# Designing a minibinder against a pentapeptide repeat-containing protein

This site on a pentapeptide repeat-containing protein poses a mixed chemical problem. An exposed strand offers backbone hydrogen bonds, while a neighbouring helix presents aromatic and aliphatic side chains among charged ones. A binder must cover the nonpolar surface while leaving the polar groups satisfied.

Target: MNADLRNADLRHANLYRSDLSSANLSDADLRGTNLYGANLRGANLRNADLRDANLREANLHDVDLRSSHLSGADLYCVDLSTVNLRNTDLRGVDLSSAELPESTFIIVGEKYFISISHGEYVQVGCQLHTIAKWRQFTKQEIANLGGDSILEFHHRLMKIIDFYCKDGECIE

Starting binder: SSSAYFSDDDVVKIYRRGGKEPVPYFGNPKTKEEALEALRKYAKEKGLPDSAVEFAERYIEHLYSD

Predicted complex (target, then binder):
């Protein structure tokens, strides 16, 4: 199924167990959409807004989620191992029993929400940048991102990043 | 689950490939020794597997190293 749903407004739609395989959903508004058990295999979800979507039991194999918003999405028991999560907002997702791609770590309970995706991107709260950029920020640049609070956290953040990904290698 | 994320235990949860259980870390202790003591007390209380405790110890050792 190769539906063209670019820029579609699907907010709160009921797409329970729908066949959306290979669909083009780039830039679609899928906030609060029921995608329980949907087949999204190979779908293009670049820049899609999936905040608070229900993706339980969805088939996400080979899905492109780059630059999408998944904050609050329910990904319980979903296999994300082949999904592209670069530049994706993952704050508040339910990843219980989910399988993650390699070099990808979601850290919940620190002062800020932290994710590392594909050994390339780090999200800290609302700030999403490459690892290289995080290492290059000056103290003033860090303060500009979130004031003294994030500046105080910066040393700990660098330690956290280095624990998971250092010298181009990530733990397994 | 989302409830485990904000539990009263003030536990840091880490999700990664192949690891489906959260790995606890206790609050923001000021010293490594306080962090390890809190971890070991929690691990004994909850019966955590050795692998989870070992991972959390490595994380704490690294965070408090200098």
């Amino acid at each position: 199924m190769n539906a063209d749903l670019r820029n579609a407004d699907l907010r709160h739609a009921n797409l329970y167990r729908s066949d959306l395989s290979s669909a083009n959903l780039s830039d679609a508004d899928l906030r609060g959409t029921n995608l329980y058990g949907a087949n999204l295999r190979g779908a293009n979800l670049r820049n899609a807004d999936l905040r608070d979507a229900n993706l339980r039991e969805a088939n996400l194999h080979d899905v492109d989620l780059r630059s999408s918003h998944l904050s609050g999405a329910d990904l319980y028991c979903v296999d994300l191992s082949t999904v592209n999560l670069r530049n994706t907002d993952l704050r508040g997702v339910d990843l219980s029993s989910a399988e993650l791609p390699e070099s990808t770590f979601i850290i919940v309970g620190e002062k800020y929400f932290i994710s590392i995706s594909h050994g390339e991107y780090v999200q800290v709260g609302c700030q999403l940048h490459t690892i290289a950029k995080w290492r290059q920020f000056t103290k003033q640049e860090i303060a500009n991102l979130g004031g003294d609070s994030i500046l105080e956290f910066h040393h700990r953040l660098m330690k956290i990043i280095d624990f998971y990904c250092k010298d181009g290698e990530c733990i397994e | 689950s989302s409830s485990a994320y904000f539990s009263d235990d003030d536990v840091v949860k880490i999700y990664r490939r192949g690891g489906k259980e959260p790995v606890p870390y206790f609050g923001n202790p000021k010293t490594k020794e306080e962090a390890l003591e809190a971890l070991r007390k929690y691990a004994k209380e909850k019966g955590l597997p050795d692998s989870a405790v070992e991972f959390a110890e490595r994380y704490i050792e690294h965070l408090y190293s200098d």

All structures and outcomes here are computed, and none is a laboratory measurement.

The 66-residue binder pairs its first strand with the target strand F105–V108 and lays its second helix against target residues R156–Y164. Residue numbers above 66 always belong to the target. Each mutant makes one substitution in the incumbent, the best design so far.

## Y15L

Binder Y15, in the first strand, pairs with the backbone of target I106 and packs against that residue. The leucine mutant scores level with the incumbent and is not kept. The pose shifts, and L15 retains the packing but not the backbone bond, suggesting that an aromatic ring is not essential here.

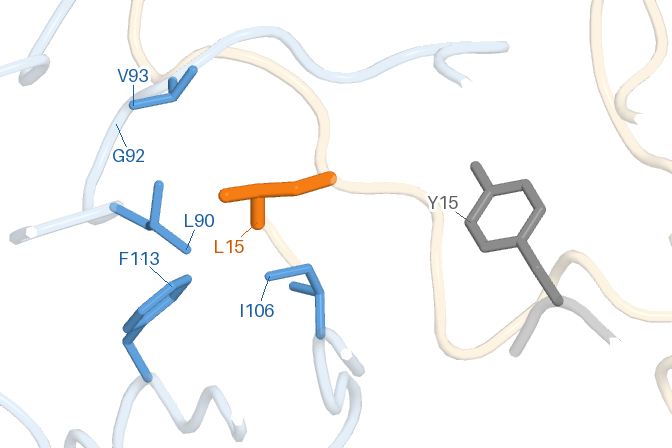
Y15L near target V93, I106 and F113, with the old binder overlaid on the new pose, the old side chain gray, the new one orange and target residues blue. Dashes in these pictures mark polar contacts in a single prediction; some don't hold up in repeat predictions, and the text doesn't count them.

## H62K

In the second helix, H62 hydrogen-bonds with target K159 and lies against K159, D162 and F163. Lysine leaves predicted binding essentially unchanged, so histidine stays. K62 still reaches D162 and F163, but approaches the like-charged K166, and both it and binder S65 lose hydrogen bonding to K159. A long, polar side chain may preserve enough of the fit to compensate.

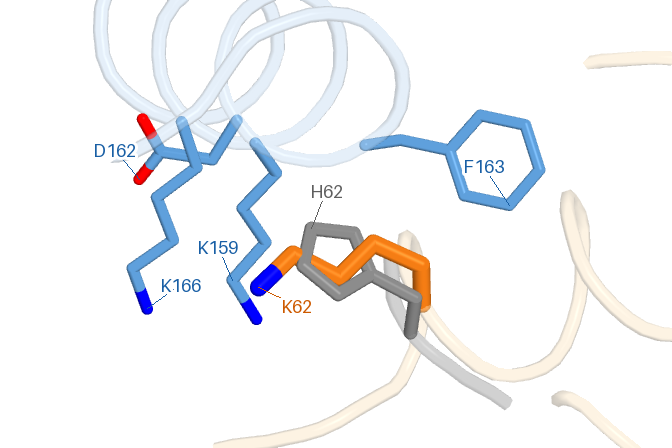
H62K with target K159, D162, F163 and K166.

## V12A

V12, in the first strand, rests against target loop residues G109 and E110. Alanine brings a predicted gain, and this mutant becomes the incumbent. A12 touches only G109, while binder Y25 now packs against E110. Trimming the side chain probably lets the tyrosine settle against the loop.

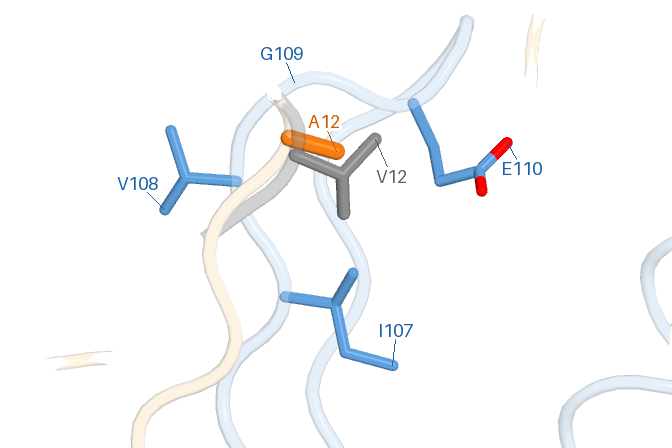
V12A beside target V108, G109 and E110.

## Y59I

Y59, on the second helix, contacts the target aromatics F163 and Y164. Isoleucine makes no appreciable difference to the prediction and is not adopted. I59 keeps only F163, and binder Y15 loses contact with V108. Nonpolar cover for F163 may be enough at this position.

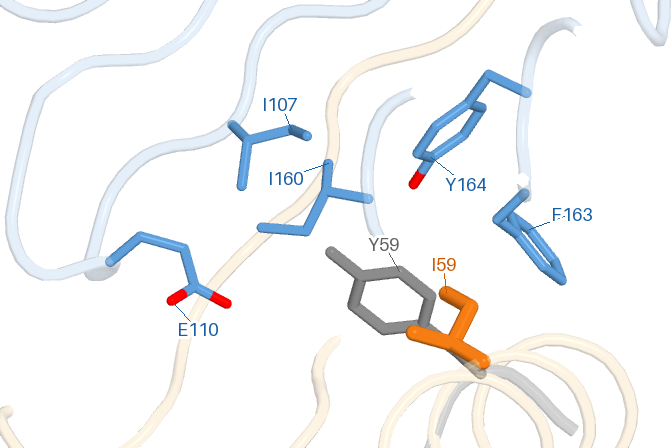
Y59I facing target I160, F163 and Y164.

## I14T

In this incumbent, I14 reaches from the first strand to target Y164. The threonine mutant scores about the same, and isoleucine remains. T14 touches F105, I107 and Y164 and hydrogen-bonds to Y164. These additions may merely offset the cost of placing a hydroxyl in nonpolar surroundings.

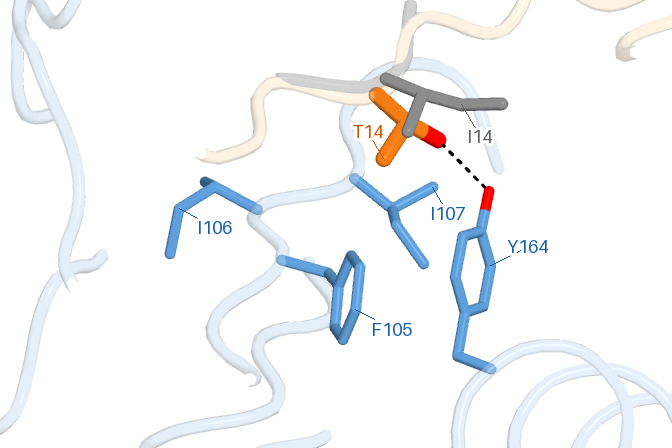
I14T among target F105, I107 and Y164.

## L63E

L63, late in the second helix, only grazes target R156, K159 and I160. Glutamate is predicted to weaken binding sharply and is discarded. E63 forms a salt bridge with R156 and a backbone hydrogen bond to K159, but binder Y59 loses Y164 and S65 loses a hydrogen bond to K159. The salt bridge probably cannot repay stripping water from a carboxylate near I160 and disturbing its neighbours.

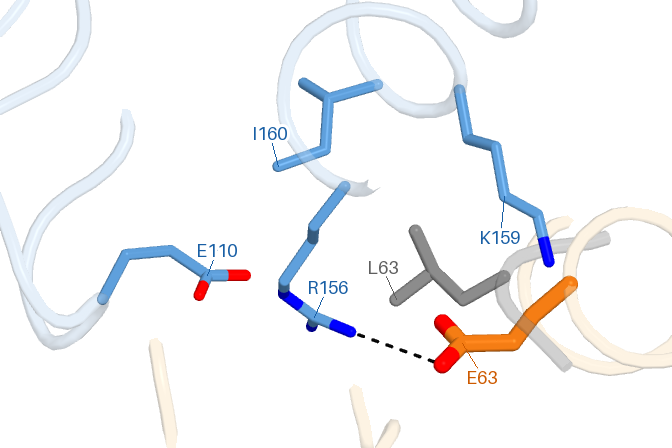
L63E near target R156, K159 and I160.

## A12L

A12 contacts only target G109. With leucine, the mutant scores below the incumbent, so alanine stays. L12 reaches E110 as well, and binder Y25 loses its packing there. Valine and leucine both appear to occupy space that the tyrosine uses better.

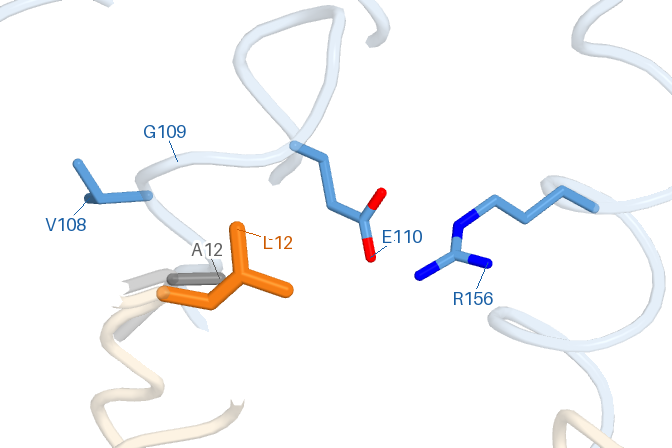
A12L beside target G109 and E110.

## L63V

Valine now replaces L63 and its light contacts with target R156, K159 and I160. The prediction is a draw, and leucine is retained. V63 packs against R156 and I160 in a shifted pose, where binder Y59 gains a hydrogen bond to E110 but K13 loses its backbone pairing with V108. Set beside glutamate, this suggests that nonpolar character matters more here than exact size.

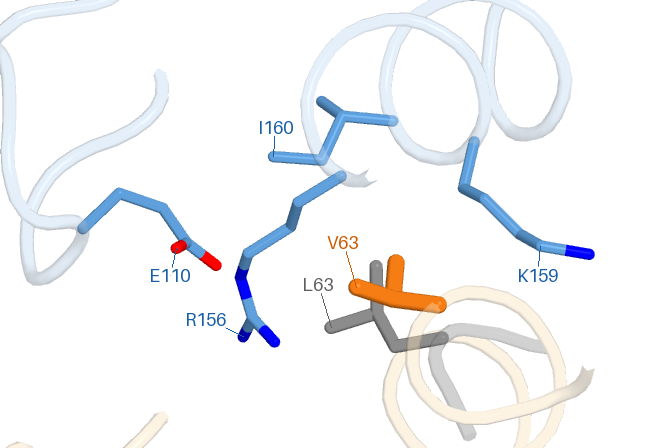
L63V with target R156, K159 and I160.

## R58Y

R58, in the second helix, lies against target F163. Tyrosine causes a large predicted loss and is dropped. Y58 also packs on F163, so the contacts do not explain the result. Arginine's charge or flexibility may matter.

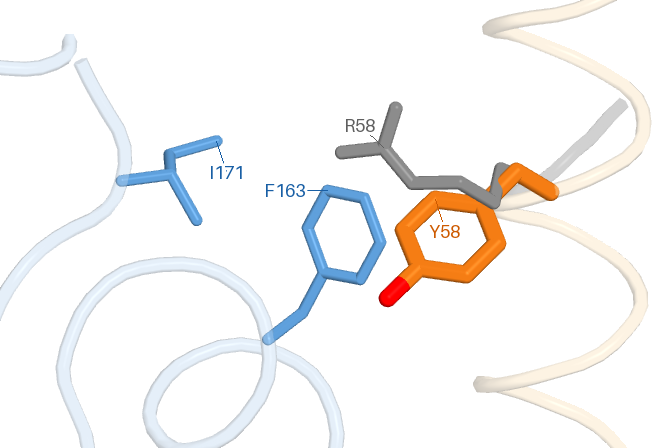
R58Y near target F163 and I171.

## F55Y

One helical turn earlier, F55 touches target F163 and I171. The tyrosine mutant is more likely to bind, by the model, and takes over as incumbent. Y55 keeps F163 but leaves I171; binder H62 gains a hydrogen bond to the F163 backbone, and I14 loses Y164. The added hydroxyl may slightly reseat the helix while the ring preserves aromatic packing.

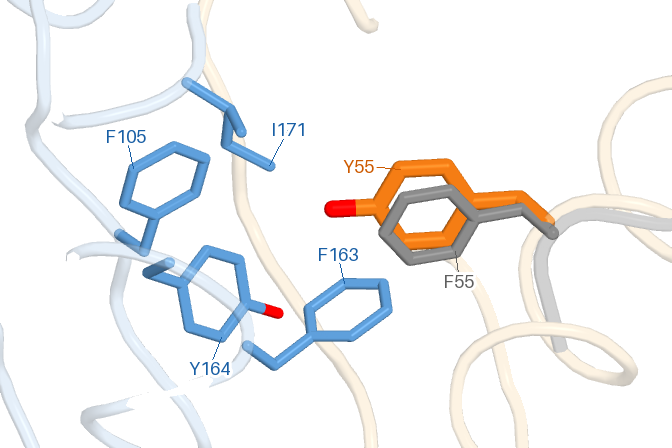
F55Y among target F105, F163, Y164 and I171.

## K20Y

K20, in the loop after the first strand, just brushes target S97. The tyrosine mutant scores far below the incumbent and is set aside. Y20 finds no stable partner. Binder I14 gains packing and R17 gains a salt bridge with E102, but R17 loses L100, Y25 loses I107, and G27 loses its backbone bond to R156. The damage seems indirect, perhaps arising from an altered loop.

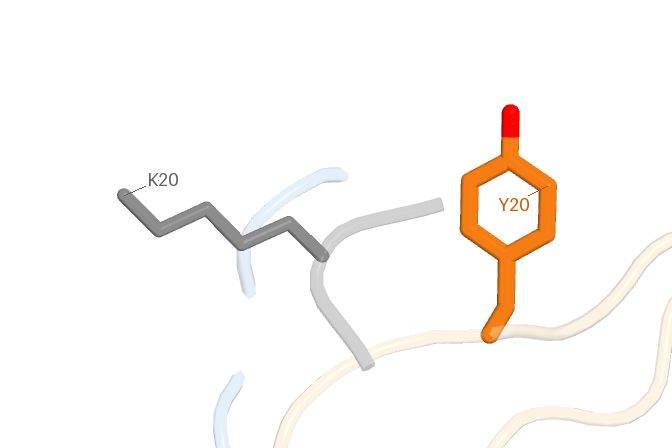
K20Y, with the old binder overlaid on the new pose and no target residue close enough to draw.

## S65T

S65, just past the second helix, hydrogen-bonds to target K159 through backbone and side chain. A large predicted loss follows with threonine, so serine stays. T65 keeps these bonds, but binder H62 loses its backbone bond to K159. The extra methyl may distort the helix end, though this small contact change hardly accounts for the size of the loss.

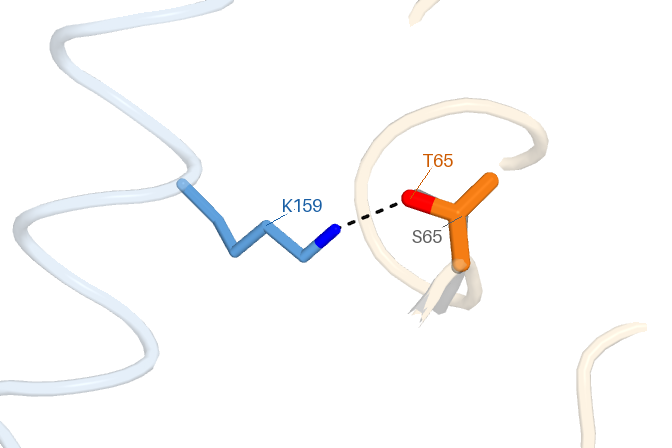
S65T with target K159.

## H62I

H62 now hydrogen-bonds with target K159 and the F163 backbone while packing on K159, D162 and F163. By the model, the isoleucine mutant is much less likely to bind, and it is rejected. I62 retains only F163. Lysine, tolerated in an earlier background, also reached D162, so this position probably needs reach and polarity that isoleucine lacks.

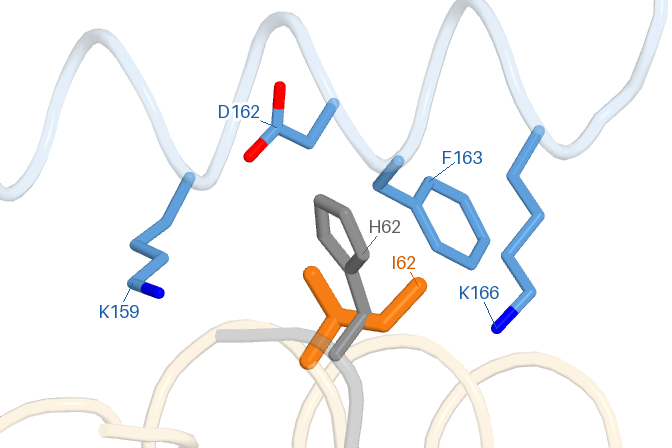
H62I with target K159, D162, F163 and K166.

## G27A

G27, in the loop after the second strand, makes a backbone hydrogen bond to target R156. Alanine is predicted to strengthen binding and is carried forward. A27 preserves that bond and adds packing against E110, while binder I14 gains contact with I107. The methyl likely fills a small gap and may also steady the loop.

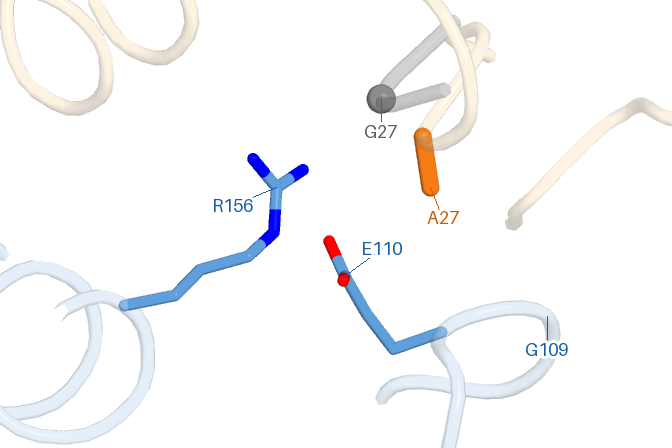
G27A near target G109, E110 and R156.

## I14T in the new background

With A12, A27 and Y55 in place, binder I14 packs on target I107. This time the threonine mutant scores far below the incumbent, which stands. T14 makes the same contacts as before, including the hydrogen bond to Y164, but binder A27 loses E110. Threonine may disrupt packing that the earlier design did not have: a substitution's effect depends on its background.

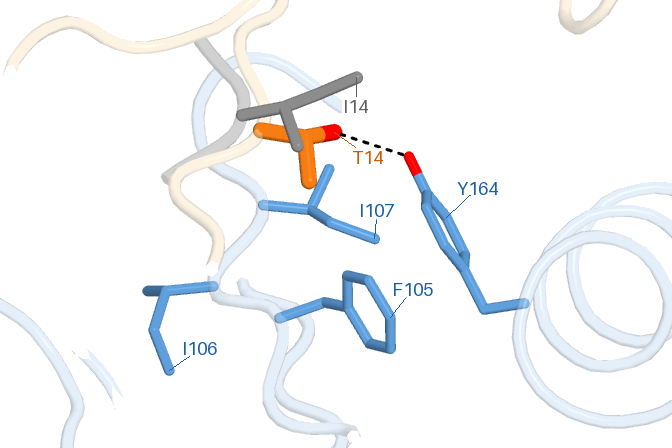
I14T in the later background, among target F105, I107 and Y164.

## A27L

A27 packs against target E110 and bonds to R156 through its backbone. Leucine gives a predicted loss and is not kept. L27 still touches E110, but the R156 bond disappears, as does binder H62's packing on K159. There seems to be room for a methyl, whereas a larger group displaces the backbone.

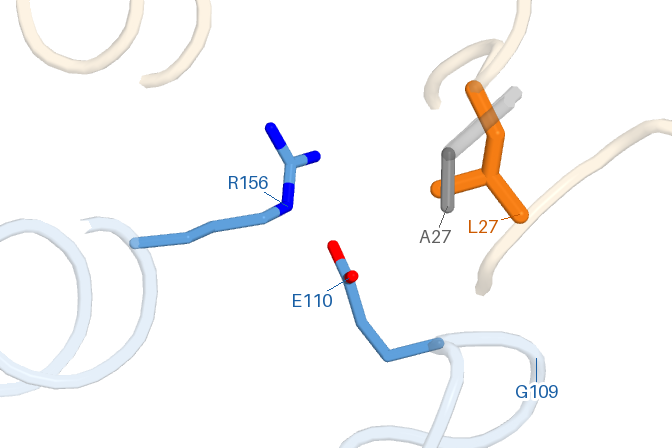
A27L near target G109, E110 and R156.

## The resulting design

The best design combines V12A, G27A and F55Y. It scores far above the start, and its predicted interface is confident.

Final binder: SSSAYFSDDDVAKIYRRGGKEPVPYFANPKTKEEALEALRKYAKEKGLPDSAVEYAERYIEHLYSD

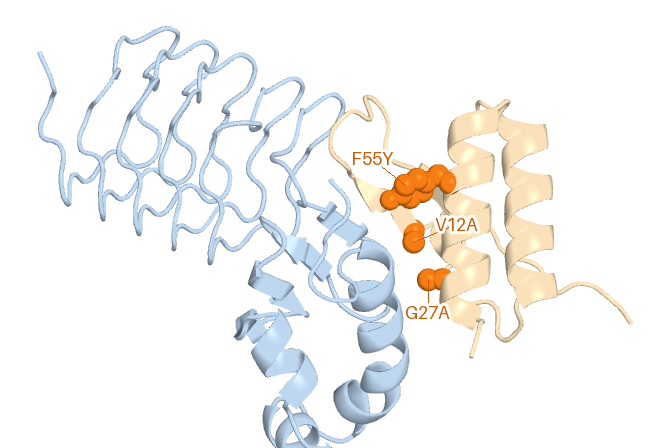
The final complex, with the target pale blue, the binder pale orange and side chains that differ from the start as orange spheres.

## What this target wants

The predictions favor a binder strand paired through K13 and Y15 with target V108 and I106, with nonpolar I14 against I107. The following loop holds target L100 and E99 through R17 and G18. Around target G109 and E110, alanines at binder positions 12 and 27 are favored, apparently leaving room for Y25 and for the backbone bond to R156.

Along the target helix, the model prefers tyrosine at binder position 55, which in the final design packs on F163 and hydrogen-bonds to Y164. It accepts tyrosine or isoleucine at 59 and leucine or valine at 63. Position 62 suits a polar side chain that spans D162 and F163, and S65 supplies hydrogen bonds to K159.

The predictions argue against leucine at 12 or 27, tyrosine at 20 or 58, isoleucine at 62, glutamate at 63, and threonine at 65 or, in the final background, at 14. Here a new salt bridge or hydrogen bond can accompany a predicted loss, so each must be weighed against what the neighbouring residues give up.